Student: The target is subtilisin inhibitor 1 from Acorus calamus: MADQKASATRAPKNEWPEVVGLTAEEAQNRIKQDMGVVHFQVVPQGNYVTMDHRPQRVRIFIDPDNKVSRPPRIG

The starting antibody Fv, numbered sequentially along each chain, is: VH: QVQLQESGAEVMKPGASVKISCKATGYTITDYAMEWVKQRPGHGLEWIGEIYPGDGVTYYNEKFKGKATFTADTSSNTAYMQLSSLTSEDSAVYYCARNSYGEDYWGQGTTLTVSS VL: DIELTQSPATLSVTPGDSVSLSCRASQSINTHLHWYQQKSHESPRLLIKYATTLQSGIPSRFSGSGSGTDFTLSINSVETEDFGMYFCQQRGKYPLTFGGGTKLEIK

A model of the two together, with the target as the first chain:
């Protein structure tokens, strides 16, 4: 899976490790503060995802307790 | 070079439907949202909504639900907007655009004239 | 919906003047405010993104400031090619909305 690396000076943020452990709703709200409107895909544990990379999607993986289980990233 | 080429101007009668196309070159439309914007003289710019052609998800401005319908054809790399039940209020220039995350790509605009 | 109120509706100026255009949001949009220029018979053109970031290829006489609800586009020493319409757009909350515009015209 491709990760975007943070870049210098005024580059858009591309990952949110700080939301791991938050609920999906809390994570979405935090990410919207940085990006404005966002196309989210919430992925429950065990669900398949496509192997594509989409520059305007943010996937939010959640455990059974509705907690973000890994850093959300653009992709 | 990213370019968005819209279909040509249309003159329509009230009650008809029209389908405006937006052909993208220089990128694959499944990677980015395509937005649609209406501009009438004296009324400024109105965001109609957007489609994410990669998964088909759409977001409509509530003012345009039932009026506008977005589709995309990935094989031709073309997005479409259909406007139904046309009235004189639909006379405008319509733009497609790819503007998320500080991008700035616009079609040239399609002029629609609806007259009795 | 988030309303964007632009003022003034019209600015009449002489080339060389410096001007400021206002955009006020009905609720906070953090920095998700973008400025566009539109000349007659053309598509809009992005000037400033995220309230303050100058778009590549835009002259440095353009600048933006503000966050939250109050935003300003400044043009230092207006040139003849700057006359036209200026719109703000918010991208903080759906539906995306535009301001009503400011017309910059020659005095």
């Amino acid at each position: 899976m491709a990760d975007q690396k943070a870049s210098a000076t005024r580059a858009p943020k591309n990952e949110w490790p700080e939301v791991v452990g938050l609920t999906a709703e809390e994570a979405q709200n935090r990410i919207k503060q940085d990006m404005g409107v966002v196309h989210f895909q919430v992925v429950p544990q065990g669900n398949y995802v496509t192997m594509d990379h989409r520059p305007q999607r943010v996937r939010i993986f959640i455990d059974p307790d509705n907690k973000v289980s890994r850093p959300p990233r653009i992709g | 070079q990213v370019q968005l080429q819209e279909s040509g101007a249309e003159v329509m009668k009230p009650g008809a439907s029209v389908k405006i196309s937006c052909k993208a070159t220089g990128y694959t439309i499944t990677d980015y949202a395509m937005e649609w914007v209406k501009q009438r003289p004296g009324h400024g710019l109105e965001w109609i909504g957007e489609i994410y052609p990669g998964d088909g998800v759409t977001y409509y401005n509530e003012k345009f639900k039932g009026k506008a319908t977005f589709t995309a054809d990935t094989s031709s790399n073309t997005a479409y907007m259909q406007l139904s039940s046309l009235t004189s209020e639909d006379s405008a220039v319509y733009y497609c655009a790819r503007n998320s995350y500080g991008e700035d790509y616009w079609g040239q605009g399609t002029t629609l004239t609806v007259s009795s | 919906d988030i309303e964007l109120t632009q003022s003034p509706a019209t600015l009449s100026v002489t080339p060389g003047d410096s001007v400021s255009l206002s955009c006020r949001a009905s609720q906070s949009i953090n920095t998700h405010l973008h400025w566009y220029q539109q000349k007659s018979h053309e598509s809009p053109r992005l000037l400033i993104k995220y309230a303050t970031t100058l778009q590549s290829g835009i002259p440095s006489r353009f600048s933006g400031s503000g966050s939250g609800t109050d935003f300003t586009l400044s043009i230092n020493s207006v040139e003849t090619e700057d006359f036209g319409m200026y719109f703000c757009q918010q991208r903080g909350k759906y539906p995306l909305t535009f301001g009503g515009g400011t017309k910059l015209e020659i005095k």

Tutor: Nothing here is measured; all structures and effects on binding are a model's predictions.

Student: HC Tyr32 rests against target Pro55 and Gln56, LC Leu96 against target Val37, and LC Thr52 has no steady contact. Will the target be bound less tightly after HC Tyr32→Phe, LC Thr52→Glu and LC Leu96→Val?

Tutor: Yes, less tightly, by prediction. No reliable pose emerges. The shorter valine might lose its reach to Val37, but no single mutation can be blamed.

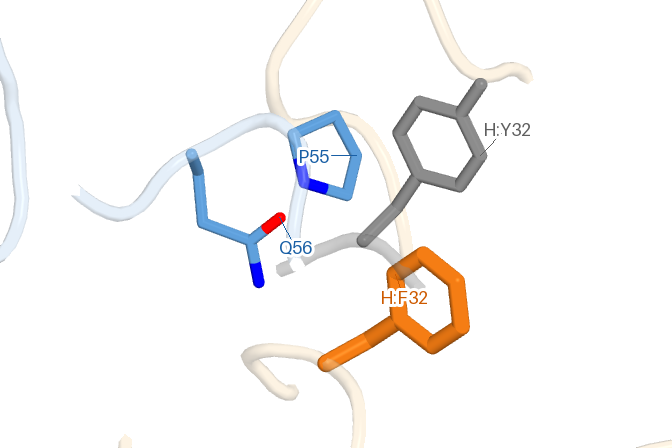
HC Tyr32→Phe beside target Pro55 and Gln56, with the old side chain gray, the new one orange and target residues blue. Dashes in these pictures mark polar contacts in a single prediction; a bond that most other predictions lack is treated as absent in the text.

Student: HC Tyr59 hydrogen-bonds to target His39. HC Tyr101 lies against target Met35 and Gln56, bonding to the latter's backbone. Summarise the consequence of HC Tyr59→His and Tyr101→Phe, with LC Leu96→Pro at the Val37 contact.

Tutor: Reduced predicted binding, and the placement is uncertain. Losing two hydroxyls could cost hydrogen bonds, and proline could distort its loop. We keep the starting design.

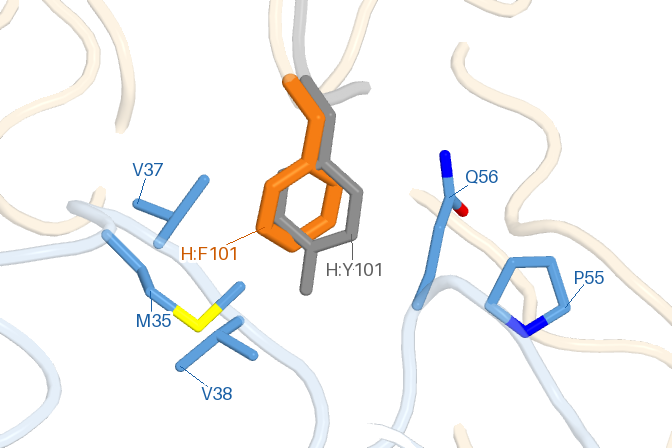
HC Tyr101→Phe near target Met35, Val37, Pro55 and Gln56.

Student: LC Gln55 makes no consistent target contact. Before I order LC Gln55→Glu, does it hurt?

Tutor: Yes, predicted binding suffers, and no dependable pose is found. The mutation adds a negative charge, but the contacts don't explain the loss.

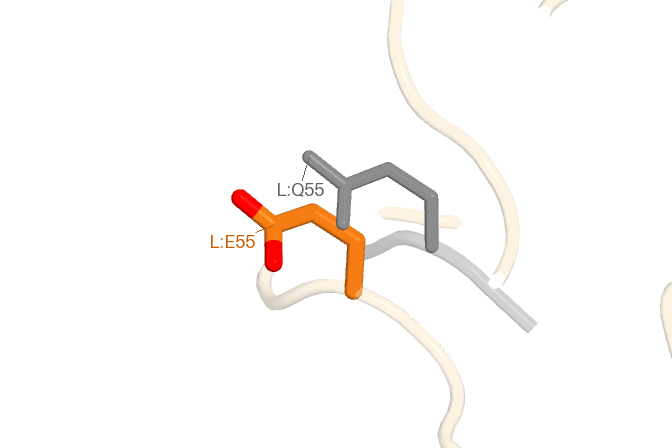
LC Gln55→Glu, with no target residue close enough to draw.

Student: HC Ser100 grazes target Gln56, LC Tyr50 grazes target Arg10, and LC Leu96 meets target Val37. Should the combination of HC Ser100→Asp, LC Tyr50→His and LC Leu96→Phe be avoided?

Tutor: Yes, modelled binding drops sharply. Without a trustworthy pose, I can only suggest that the new charge or the bulkier ring at LC 96 fits poorly.

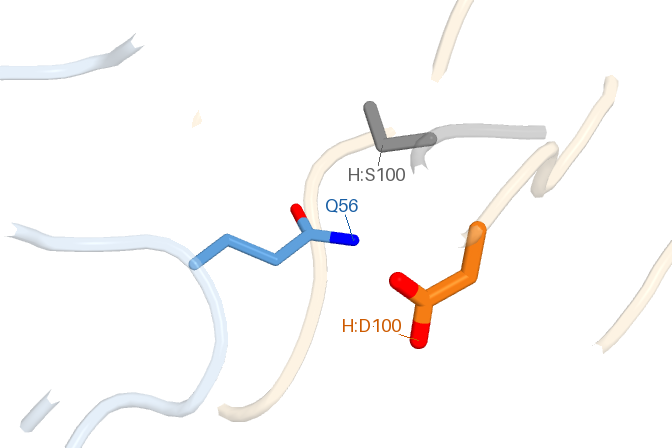
HC Ser100→Asp near target Gln56, laid onto the earlier design's pose.

Student: HC Asp31 sits against target Pro55, HC Tyr52 against target His39, and LC Gly92 brushes target Gly36 and Val37. Imagine HC Asp31→Trp, HC Tyr52→Leu and LC Gly92→Gln together. How would affinity compare?

Tutor: Far lower predicted affinity, with no convincing pose. Two positions gain bulk while His39 loses an aromatic neighbour, and any of these could matter.

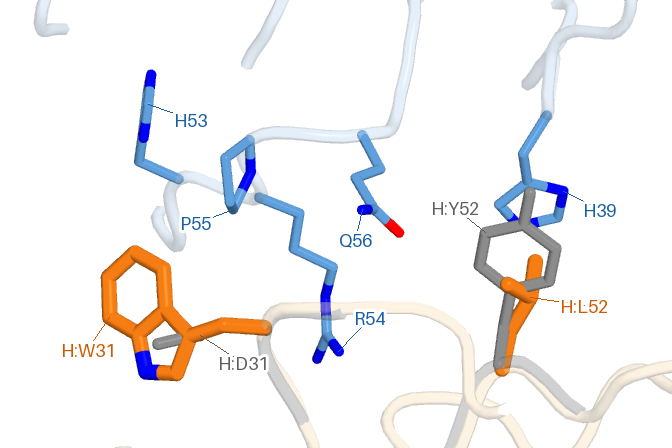
HC Asp31→Trp and Tyr52→Leu near target His39, Arg54 and Pro55, laid onto the earlier design's pose.

Student: Tag LC Leu96→Tyr alone, at that target Val37 contact: better, worse or tie?

Tutor: Worse, by a large predicted margin. The pose is unresolved, but this mutation is isolated. Leucine's size and shape probably suit Val37, which also fits the losses in variants carrying valine, proline or phenylalanine here.

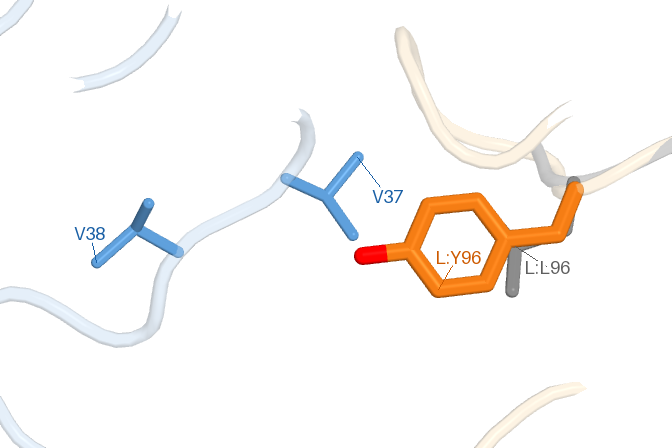
LC Leu96→Tyr near target Val37 and Val38, laid onto the earlier design's pose.

Student: HC Gly54 makes a backbone hydrogen bond with target Arg54, and HC Tyr101 spans target Met35 and Gln56. Will binding be looser after HC Gly54→Val and Tyr101→Ser?

Tutor: Yes, it is expected to loosen, and the model cannot place the variant confidently. Valine may strain a backbone shape that glycine allows, and serine offers little packing surface. The starting design remains the current lead.

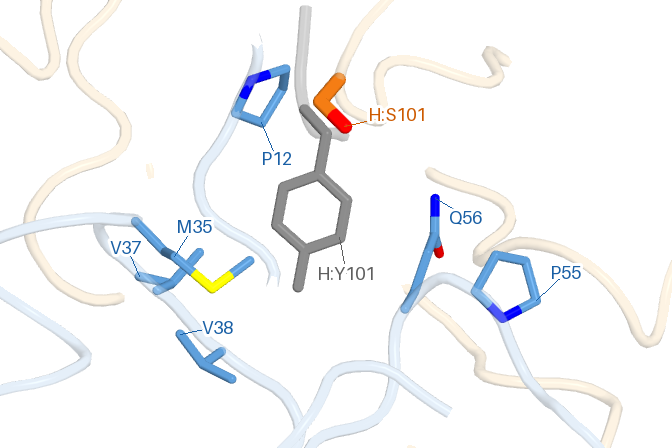
HC Tyr101→Ser near target Met35, Val37 and Gln56, laid onto the earlier design's pose.

Student: LC His32 packs against target Met35 and Gly36 and hydrogen-bonds to the backbone of Gln33 and Gly36. LC Lys93 skims target Val37. Summarise the effect of LC His32→Leu with Lys93→Glu.

Tutor: Enhanced predicted binding, making this the current lead. Leucine gives up the bonds but keeps the packing, while glutamate still only skims Val37. Hydrophobic contact with Met35 may help, or the charge reversal may.

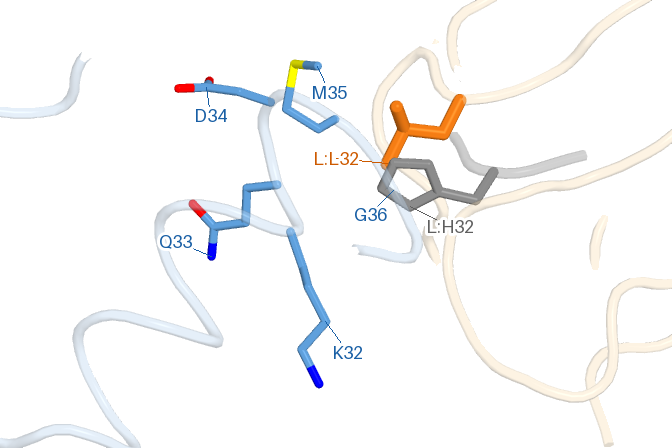
LC His32→Leu beside target Gln33, Met35 and Gly36.

Student: LC Leu32 now lies on target Met35 and Gly36. Before I order LC Leu32→Ile, does it hurt?

Tutor: No, it is predicted to help, and it carries forward. Isoleucine touches the same residues. Its branching may fit more snugly, though the contacts don't show why.

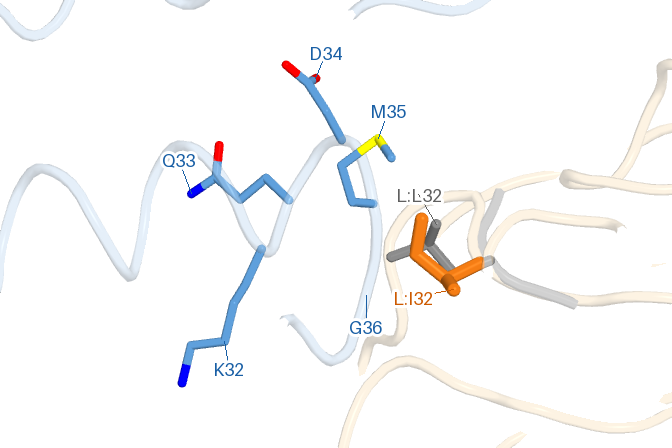
LC Leu32→Ile beside target Met35 and Gly36.

Student: LC Ile32 covers that patch, LC Tyr94 packs against target Val37, and HC Thr28 has no steady contact. Should HC Thr28→Ser with LC Ile32→His and Tyr94→Arg be avoided?

Tutor: No, it boosts computed binding and becomes the current lead. LC His32 keeps the packing and bonds to the backbone of target Lys32, Gln33 and Gly36. LC Arg94 retains Val37 and adds a bond to the target Val38 backbone, while HC Ser28 makes no steady contact.

Elsewhere, HC Gly54 and Tyr59 pick up bonds to target Arg54 and His39. HC Tyr101 gains target Met1 but loses its Gln56 backbone bond, and HC Tyr32 leaves target Pro55. The added hydrogen bonds plausibly help, but the three mutations can't be separated.

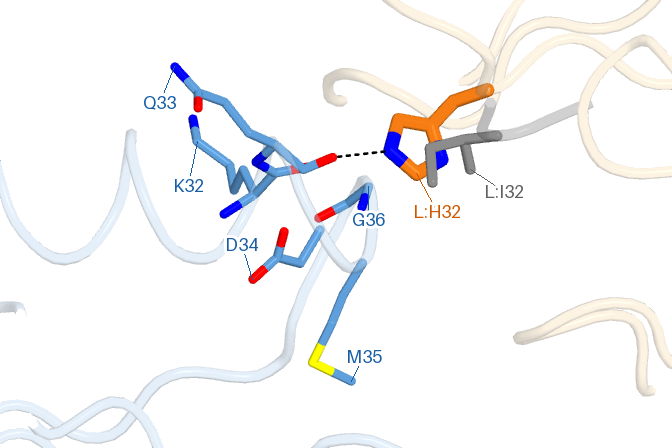
LC Ile32→His beside target Lys32, Gln33, Met35 and Gly36.

Student: LC His32 makes those backbone bonds, and LC Gly92 lightly touches target Lys32, Gly36 and Val37. Imagine the current lead with LC His32→Leu and Gly92→Asn. How would affinity compare?

Tutor: Much lower predicted affinity. Leucine packs without the bonds, and asparagine only brushes Gly36 and Val37. HC Tyr101 loses target Met1 and trades a backbone bond with Val37 for one with Gln56. Leucine featured in an earlier gain, so either LC 92 needs glycine or histidine matters more in this background.

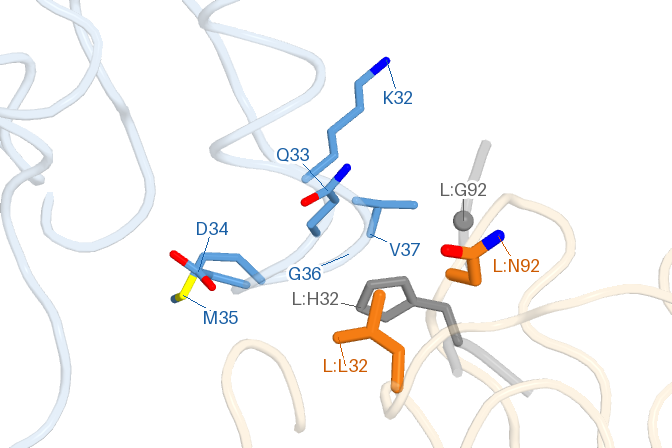
LC His32→Leu and Gly92→Asn near target Lys32, Met35, Gly36 and Val37.

Student: HC Tyr32 contacts target Ala2 and Gln56. HC Tyr101 contacts target Met1, Met35 and Gln56 and bonds to the Val37 backbone. Tag HC Tyr32→Asn and Tyr101→Met, plus LC His32→Gln at the Met35 patch: better, worse or tie?

Tutor: Worse, heavily so in the prediction. HC Asn32 loses Ala2, and HC Met101 loses Met1 and the Val37 bond. LC Gln32 still packs and bonds to the backbone of target Gln33, Asp34 and Gly36, so the missing tyrosines are the likelier cause.

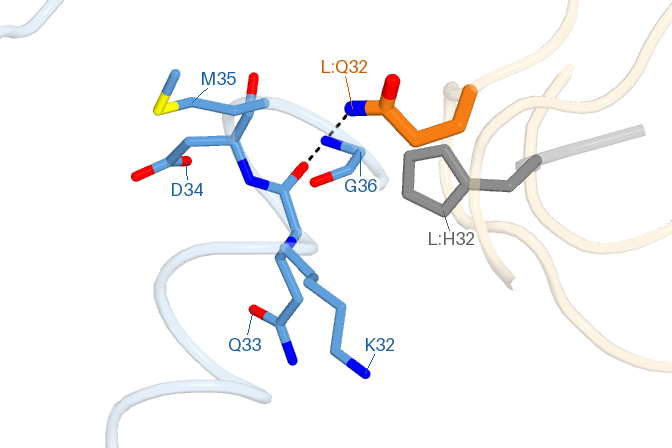
LC His32→Gln beside target Gln33, Asp34, Met35 and Gly36.

Student: LC Arg91 shares a backbone-to-backbone hydrogen bond with target Val37. Will the target be held less tightly after LC Arg91→His?

Tutor: Yes, far less tightly in the model. Histidine keeps the bond and even packs against Val37, and new contacts appear elsewhere, including HC Glu103 with target Gln56. However, HC Tyr101 loses target Met1 and Met35. Arginine may help position that neighbouring loop.

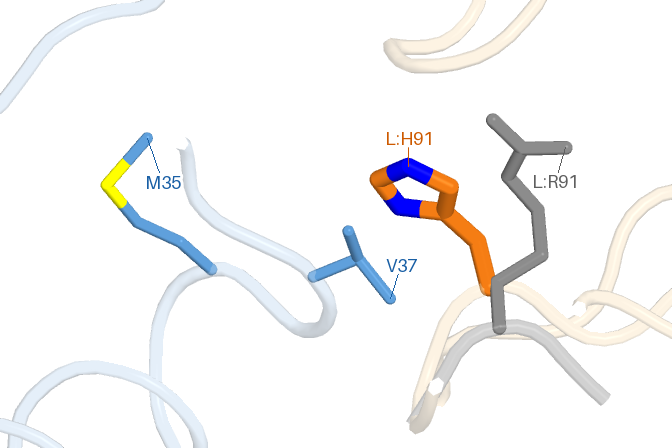
LC Arg91→His near target Met35 and Val37.

Student: HC Tyr59 both packs against and hydrogen-bonds to target His39. Summarise the consequence of HC Tyr59→Asp.

Tutor: Greatly reduced predicted binding. Aspartate makes no steady contact, and HC Tyr101 loses target Met1 and its Val37 bond. Tyrosine's ring and hydroxyl together probably provide the reach that His39 requires.

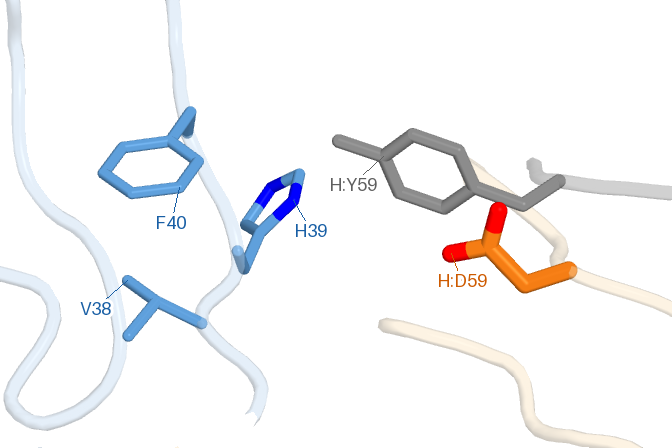
HC Tyr59→Asp near target Val38, His39 and Phe40.

Student: HC Asp31 contacts target Pro55, LC His32 holds the target backbone around Met35, and LC Arg91 bonds to target Val37. Before I order HC Asp31→Val with LC His32→Asn and Arg91→Thr, does it hurt?

Tutor: Yes, predicted binding suffers badly. Valine keeps Pro55 and threonine keeps the backbone bond, but the shorter asparagine reaches only target Gly36. LC Arg94 also loses its target Val38 bond, and HC Tyr101 loses target Met1. Both LC mutations are plausible contributors.

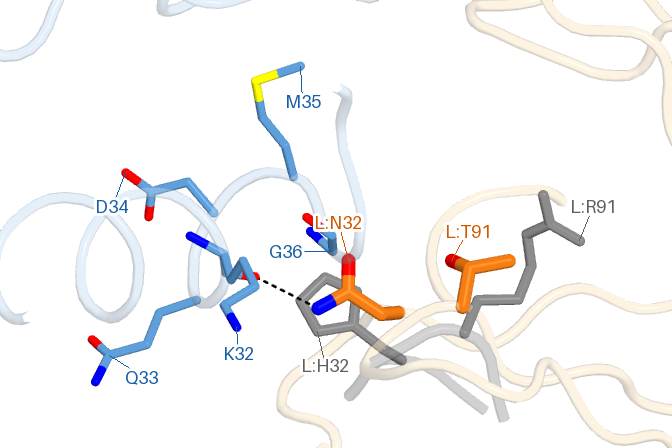
LC His32→Asn and Arg91→Thr near target Lys32, Gln33, Met35 and Gly36.

Student: Which design comes out best overall?

Tutor: The one carrying HC Thr28→Ser, LC Lys93→Glu and LC Tyr94→Arg, with LC His32 restored: VH: QVQLQESGAEVMKPGASVKISCKATGYSITDYAMEWVKQRPGHGLEWIGEIYPGDGVTYYNEKFKGKATFTADTSSNTAYMQLSSLTSEDSAVYYCARNSYGEDYWGQGTTLTVSS VL: DIELTQSPATLSVTPGDSVSLSCRASQSINTHLHWYQQKSHESPRLLIKYATTLQSGIPSRFSGSGSGTDFTLSINSVETEDFGMYFCQQRGERPLTFGGGTKLEIK

It is predicted to bind far better than the start, though its modelled interface is only moderately certain.

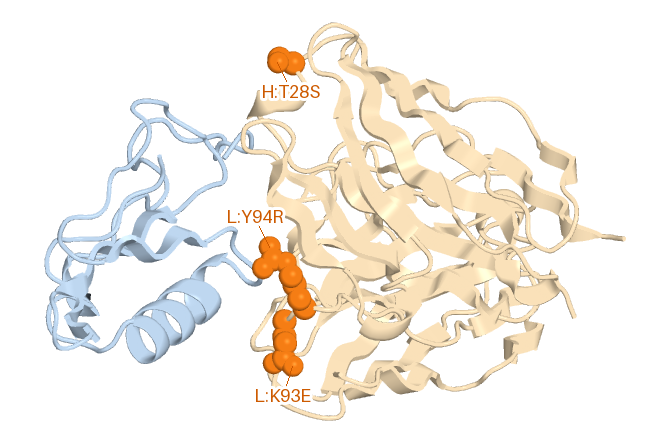
The final complex, with the target pale blue, the binder pale orange and side chains differing from the start as orange spheres.

Student: What does this target want from a binder?

Tutor: The predictions favor engaging the target's exposed backbone from Lys32 to Val38 while covering Met35 and Val37. LC His32 does both, although isoleucine beats leucine there in an earlier background. Val37 is best served by leucine at LC 96, with arginines at LC 91 and 94. The gains with LC Arg94 and Glu93 come only alongside other mutations.

On the HC side, they favor Tyr59 at target His39, beside HC Tyr52, Asp55 and Val57, and tyrosines at HC 32 and 101 against target Gln56. HC Thr30, Gly54 and Ala33 add backbone bonds with target Arg54 and Gln56.

The clearest things to avoid, each predicted to hurt alone, are LC Tyr96, LC His91, LC Glu55 and HC Asp59. Replacing HC Tyr101 or LC Gly92 also looks risky, though that evidence comes only from combined mutations.